Ranked variants of a nanobody against a DUF559 domain-containing protein

The target was a bacterial DUF559 domain-containing protein.

Target sequence: MDSVRLNARELRNNMTNQERKLWAMLKNKSFYGFKFRRQYPIGNYIVDFICCSEKIIIEIDGGQHNNSENIEYDEQRTRYLESRGYRVLRFWNSEINENISGVYKKLQQEFKVVDI

Starting nanobody, numbered sequentially along the chain: DVQLVESGGGLVQPGGSLRLSCAASGFTSSIYLMGWFRQAPGKEREFIGAIIISPGLTFYAVSEKGRFTISRDNSKNTLYLQMNSLRPEDTAVYYCAADDLDGDDDDLYDYWGQGTLVTVSS

Folding the sequences together gives this model.
């Protein structure tokens, strides 16, 4: 039994408020027809959101991690995901809560669905 | 239990306008997401646009931007779809949908109305 897949399933059942806000705009192919999945396992990591067809991962960062171990873990995670061909987009919880329209615009730019 | 009731559909001439309403009731928690979809005969159901109830962000399918506007009456828990400059290809059954974004992973909206028919023809 794949423990990473079991953990991913449990996380998918317990969304944070920021995850709810972002998922609201992505679910049911609502973002320009792209298919997204939540809490998706890649290697030993579980990513917040992924669009497999575009190889784009979206991560929501709680932001606090006032030690170098958290920074190094995040850098190692990003290097791994990028080595697998994924592009990682990160947003702070505060961006989701306070500037959701800016998050939406950033996603439009990164998926190249609007002219800038 | 959750109920969504659409109204306002009917026959309208090309170039005309129509305002659809969706009355929502039976929610035990705050509704987080409400949206509009449509399905023309022989086609897949198509996303039109939605509103995230807090903080009130609306977003639309690219093809509908500019002609259709989603709004909500905060006091009546009613979602609206204002459709302007209607064309024959807008003929479809229009559905209201809602989702509380609770728990279980489901890519579909949880709650759906029965739909209201809009016919655009001269």
């Amino acid at each position: 039994m794949d423990s990473v897949r079991l953990n991913a399933r449990e996380l998918r059942n317990n969304m944070t408020n920021q995850e709810r806000k972002l998922w609201a705009m992505l679910k049911n192919k609502s973002f320009y027809g792209f298919k997204f999945r939540r809490q998706y396992p890649i290697g030993n990591y579980i990513v917040d959101f992924i669009c497999c067809s575009e190889k784009i991962i979206i991560e929501i960062d709680g932001g606090q991690h006032n030690n170098s171990e958290n920074i190094e873990y995040d850098e190692q995670r990003t290097r791994y995901l990028e080595s697998r061909g994924y592009r990682v987009l990160r947003f702070w919880n505060s961006e989701i809560n306070e500037n959701i329209s800016g998050v939406y615009k950033k996603l439009q730019q990164e998926f190249k669905v609007v002219d800038i | 239990d959750v109920q969504l009731v659409e109204s306002g559909g009917g026959l309208v001439q090309p170039g005309g306008s129509l305002r659809l309403s969706c009355a929502a009731s039976g929610f035990t928690s705050s509704i987080y997401l409400m949206g509009w979809f449509r399905q023309a005969p022989g086609k897949e159901r198509e996303f039109i646009g939605a509103i995230i109830i807090s903080p009130g962000l609306t977003f639309y399918a690219v093809s509908e931007k500019g002609r259709f506007t989603i709004s909500r009456d905060n006091s009546k828990n009613t979602l609206y779809l204002q459709m302007n400059s209607l064309r024959p290809e807008d003929t479809a059954v229009y559905y209201c949908a809602a989702d509380d974004l609770d728990g279980d992973d489901d890519d579909l909206y949880d709650y759906w109305g029965q739909g209201t028919l809009v016919t655009v023809s001269s």

All structures and binding outcomes described here were predicted computationally, and none was measured experimentally.

The first design, Leu33→Tyr + Asp105→Gln, ranked lower than its parent, the starting nanobody. Leu33 in CDR1 had rested against target Ala24 and Lys27, while Asp105 in CDR3 had contacted target Arg12 and formed a salt bridge with Arg38. The variant could not be placed reliably, so crowding by tyrosine and loss of the charge pair were only possible explanations.

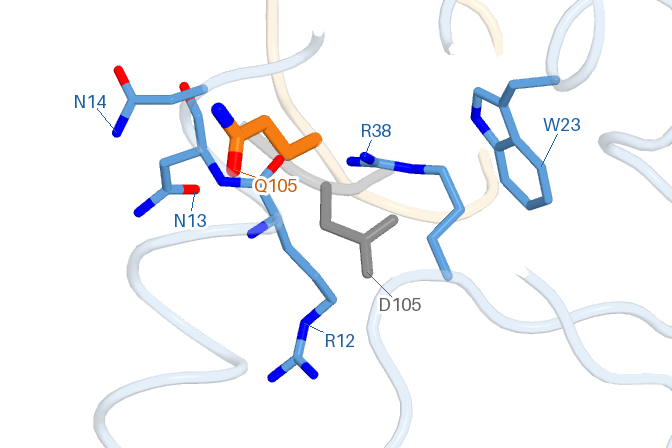
Asp105→Gln on the parent's pose near target Arg12 and Arg38, with the old side chain gray, the new one orange and target residues blue. In every panel, a dashed line is a polar contact in that particular model; the text counts only contacts that most of the models share.

Tyr32→Val + Leu33→Ile was predicted to be deleterious. Binder Tyr32 had made no stable contact, whereas Leu33 had met the target helix at Ala24. Both replacements branch close to the backbone and may have altered CDR1 packing, but no dependable pose emerged to show this.

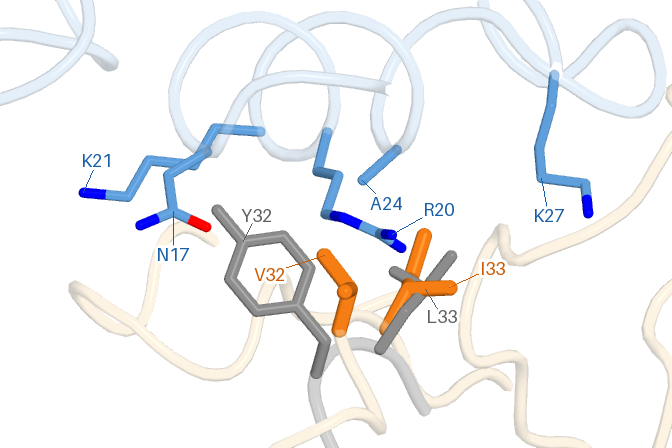
Leu33→Ile and Tyr32→Val beside target Lys21, Ala24 and Lys27.

Tyr32→Asp + Phe59→Arg + Asp105→Tyr gave a poorer predicted binder, with an uncertain pose. Phe59 in CDR2 had lain against target Met25 and Tyr104, a largely nonpolar surface unlikely to suit arginine. The design also removed the acid that had paired with target Arg38, so no single edit could be blamed.

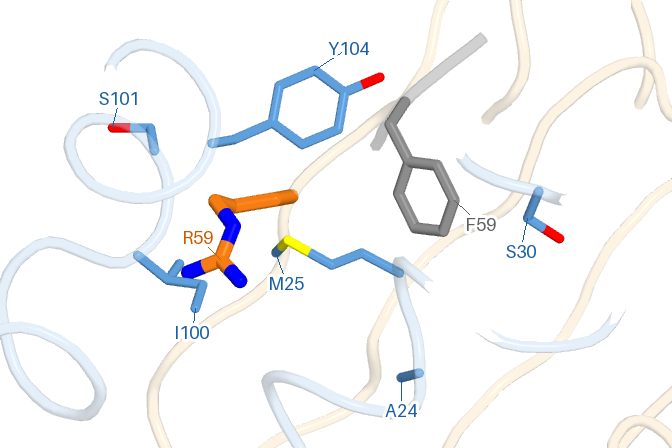
Phe59→Arg on the parent's pose, with target Met25, Ser30 and Tyr104.

Tyr32→Ile + Asp99→Glu + Asp102→Ser was predicted to be neutral, and the parent was retained. Glu99 preserved the salt bridge to target Lys27, Ser102 lost the one to Arg20, and Ile32 only grazed the target helix. The pose shifted, exchanging several other contacts. The Arg20 salt bridge therefore appeared dispensable, or else its loss was offset.

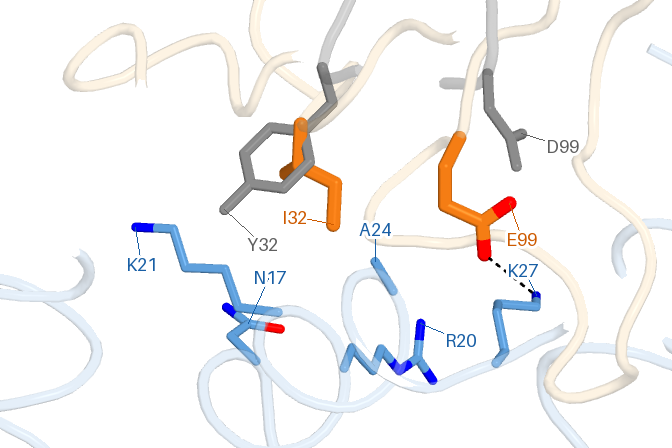
Asp99→Glu and Tyr32→Ile with target Arg20, Lys21, Ala24 and Lys27.

The design carrying Asp107→Phe + Tyr109→Phe ranked lower. Asp107 had contacted target Trp23, hydrogen-bonded to the backbone of Asn28 and paired with Lys35, while binder Tyr109 had leaned on the same asparagine. No reliable pose was obtained, but phenylalanine cannot reproduce the polar interactions of a carboxylate, which plausibly contributed.

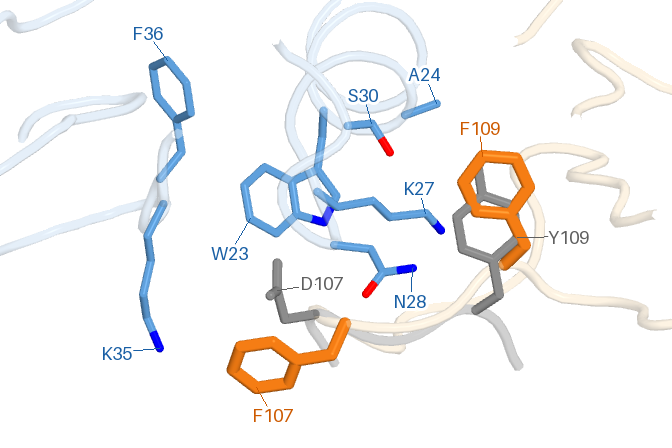
Asp107→Phe and Tyr109→Phe near target Trp23, Asn28 and Lys35.

Leu33→Trp + Asp99→Gln was also predicted to be deleterious. The edits put a bulky ring where leucine had fitted against target Ala24 and removed the charge facing target Lys27. Either could have mattered, and the modelled complex was too uncertain to distinguish them.

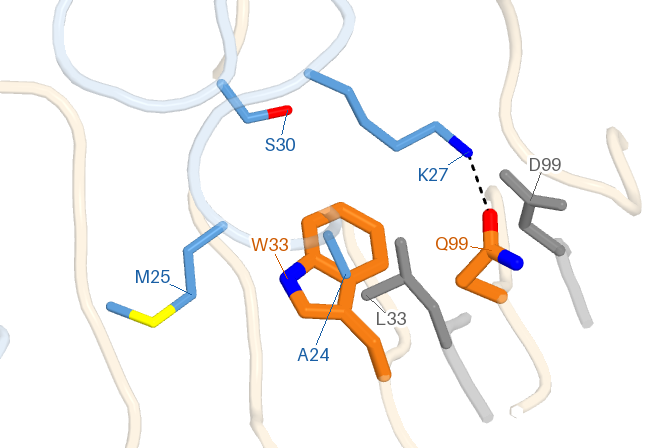
Leu33→Trp and Asp99→Gln beside target Ala24, Met25 and Lys27.

Leu101→Phe + Gly103→Asp produced a poorer predicted binder. Leu101 had sat against target Arg20 and Ala24, its backbone hydrogen-bonded to the arginine, and Gly103 had only skimmed the target. A larger ring and a less flexible backbone may have disturbed CDR3, although the new contacts could not be established.

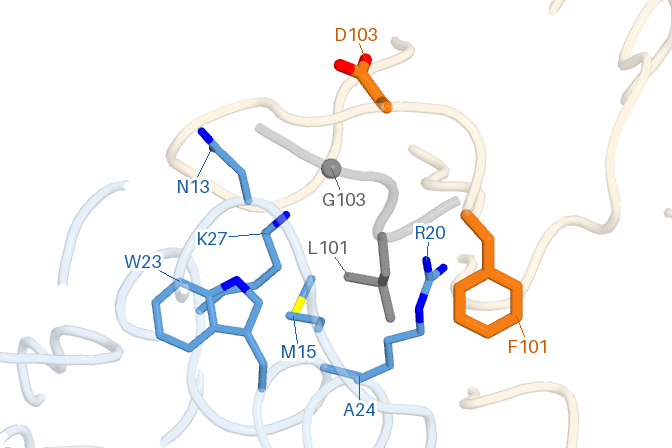
Leu101→Phe and Gly103→Asp on the parent's pose, near target Asn13, Arg20 and Ala24.

Tyr32→Thr + Phe59→Leu + Asp100→Pro ranked lower and lacked a well-defined pose. Of the original residues, only Phe59 had steadily engaged the target. Leucine may have covered target Met25 and Tyr104 less fully, or proline may have constrained CDR3 unfavorably.

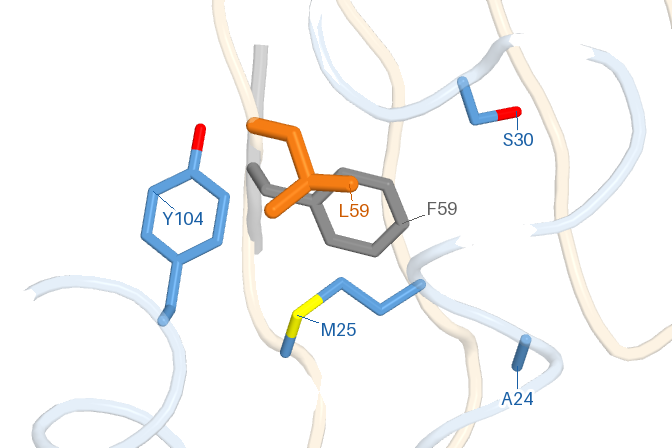
Phe59→Leu with target Met25, Ser30 and Tyr104.

Pro55→Ala + Asp104→Ser + Asp106→Tyr ranked far higher and became the parent. Asp106 had made a backbone hydrogen bond to target Lys27, whereas Tyr106 lay against target Met15 and Arg38, whose long side chains can accommodate a ring. Binder positions 55 and 104 made only glancing contacts before and after. As the pose shifted, Ile52 moved from target Ala24 to Met25 and Ile100, binder Leu57 moved from target Ile100 to Tyr104, and binder Asp105 lost its salt bridge. Improved nonpolar packing was a plausible cause, but the edits were not tested separately.

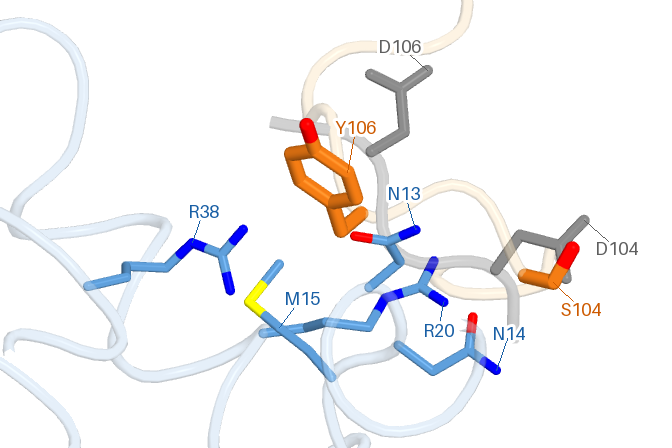
Asp106→Tyr and Asp104→Ser near target Met15, Arg20 and Arg38, with the earlier binder laid onto the variant's pose.

Against this parent, Tyr32→Phe + Leu57→Val was predicted to be strongly deleterious. Binder Tyr32 had come to rest on target Lys21, and phenylalanine kept that contact while adding Ala24. Val57 likewise retained target Tyr104 and added Ser101. These contacts did not explain the large decline.

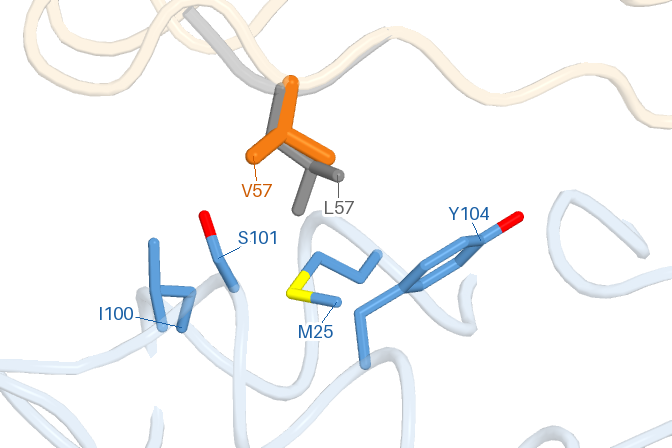
Leu57→Val beside target Ile100, Ser101 and Tyr104.

Tyr32→Phe + Leu33→Gln + Leu108→Gly ranked about level with the parent and was not carried forward. Phe32 again reached target Lys21 and Ala24, and Gln33 stayed against that alanine while hydrogen-bonding to its backbone. Gly108 exchanged leucine's packing against target Trp23 and Ala24 for a backbone hydrogen bond to Lys27, and the backbone of binder Asp100 gained one to target Arg20. Polar gains may have balanced the lost packing. Tolerance of Phe32 here also suggested, without proving it, that Val57 had been the liability in the preceding design.

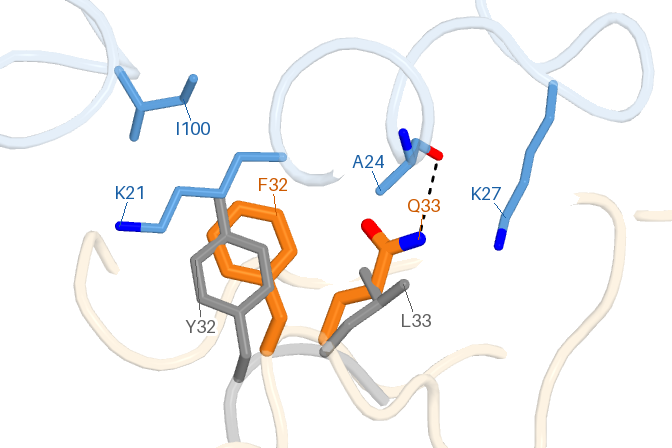
Tyr32→Phe and Leu33→Gln with target Lys21, Ala24 and Lys27.

Asp99→Arg + Tyr109→Ser gave a far poorer predicted binder that could not be positioned with confidence. The parent's contacts offered little explanation, since Asp99 had no stable partner and Tyr109 only brushed target Ala24 and Asn28. Asp99 had paired with target Lys27 in the starting pose, however, so an arginine there may have been repelled.

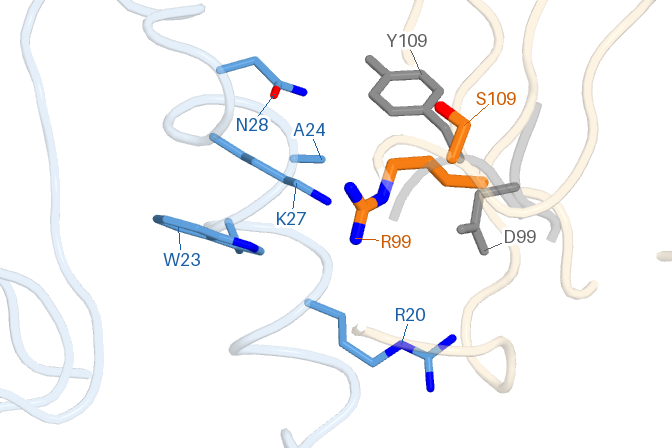
Asp99→Arg and Tyr109→Ser on the parent's pose, near target Ala24, Lys27 and Asn28.

Ile52→Leu + Leu57→Gly + Asp107→Leu ranked far lower. The edits reshaped the side chain against target Met25 and Ile100, removed the one against Tyr104, and eliminated the acid then paired with Lys27. Both CDR2 packing and CDR3 charge pairing may have suffered, though no trustworthy pose was available.

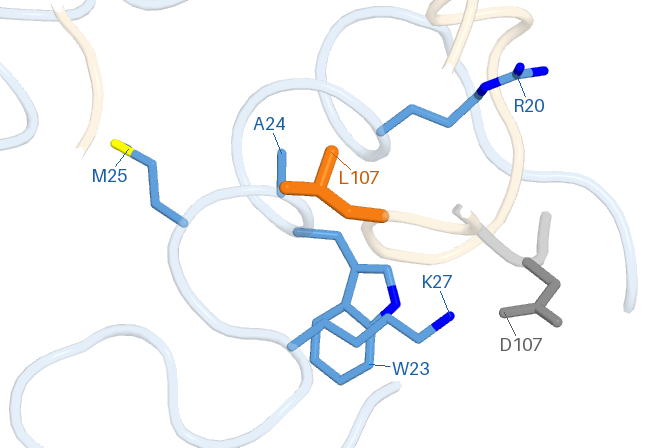
Asp107→Leu on the parent's pose, with target Trp23, Ala24 and Lys27.

Ile52→Arg + Ala55→Leu + Asp105→Gly was predicted to be strongly deleterious, and its placement was unresolved. Ala55 and Asp105 had been marginal to the interface, whereas Ile52 had occupied the nonpolar patch at target Met25 and Ile100. Burying a charge there would probably be costly, although that edit was not isolated.

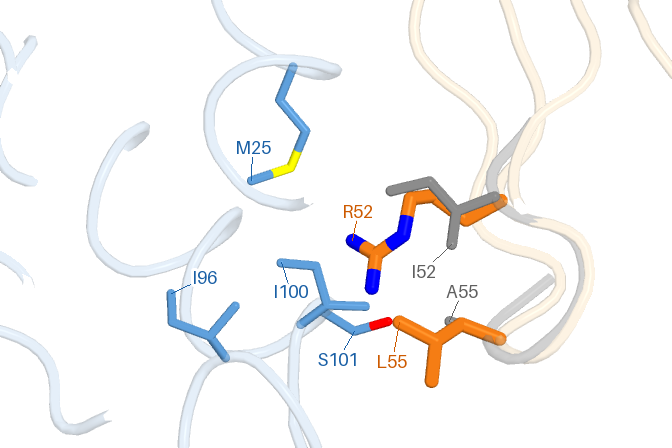
Ile52→Arg and Ala55→Leu on the parent's pose, beside target Met25, Ile100 and Ser101.

Tyr106→Pro + Leu108→Gly was predicted to be beneficial and became the parent. Pro106 kept the packing against target Met15 and Arg38 and added backbone hydrogen bonding to Trp23 and Lys27. Gly108 gave up contact with target Trp23 and Ala24, and its backbone also bonded to Lys27. A rigid proline near a flexible glycine may have helped present the CDR3 backbone to these side chains. Gly108 had appeared earlier in a neutral design, but alongside other edits, so neither change could be credited alone.

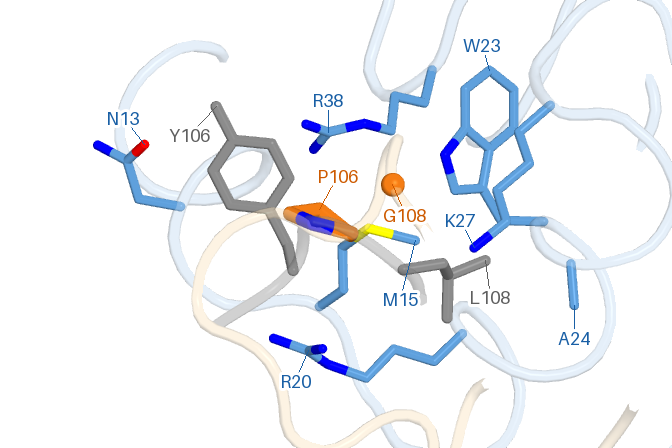
Tyr106→Pro and Leu108→Gly with target Met15, Trp23, Lys27 and Arg38.

Tyr32→Phe + Gly103→Tyr + Pro106→Asp ranked far lower than this parent. Gly103 had hydrogen-bonded through its backbone to target Arg20, which Tyr103 scarcely reached. Asp106 retained target Met15 and Trp23 and gained a salt bridge to Arg20, but lost Arg38 and Lys27. Phe32 added target Ala24 as before. The new contacts apparently did not compensate, perhaps because glycine and proline had supported the loop's shape.

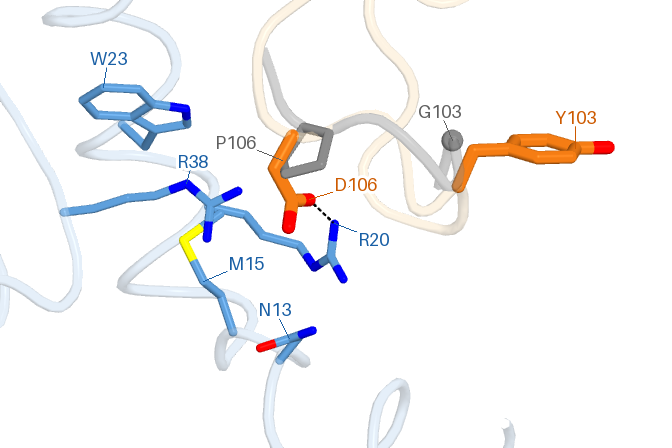
Pro106→Asp and Gly103→Tyr near target Met15, Arg20, Trp23 and Arg38.

The best design overall differed from the start by Pro55→Ala + Asp104→Ser + Asp106→Pro + Leu108→Gly. It ranked far higher than the starting nanobody, and its interface was predicted with confidence.

Final sequence: DVQLVESGGGLVQPGGSLRLSCAASGFTSSIYLMGWFRQAPGKEREFIGAIIISAGLTFYAVSEKGRFTISRDNSKNTLYLQMNSLRPEDTAVYYCAADDLDGSDPDGYDYWGQGTLVTVSS

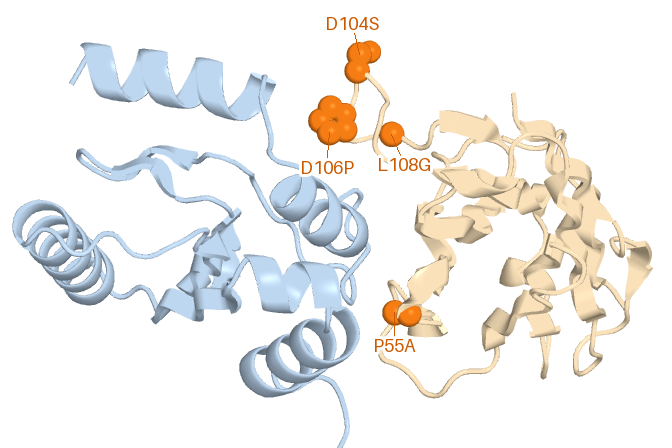
The whole final complex, with the target pale blue, the binder pale orange and side chains that differ from the start as orange spheres.

Taken together, the predictions favored a binder that combined nonpolar CDR2 packing with a hydrogen-bonding CDR3. Ile52, Leu57 and the aromatic Phe59 covered the target patch formed by Met25, Ile100 and Tyr104. In CDR1, Tyr32 met target Lys21 and a medium-sized side chain at position 33 met Ala24, with glutamine tolerated in place of leucine in one combination. The framework also contributed: Phe47 contacted target Ser30, and binder Tyr60 and Ala61 paired backbone to backbone with target Tyr32 and Gly33.

In CDR3, the predictions favored acids at positions 99 and 107, which in the final design faced target Lys27 and Arg38, and leucine at 101 against target Arg20 and Lys21. They also favored Gly103, Pro106 and Gly108, whose backbones engaged target Arg20, Trp23 and Lys27. Negative charge was not uniformly useful on this basic surface, since the best design had shed the aspartates at 104 and 106. Changes to avoid, each inferred from designs with several edits, were arginine at binder positions 52, 59 or 99, smaller side chains at 57 or 59, aromatic rings at 33, 101 or 103, and nonpolar replacements for Asp107.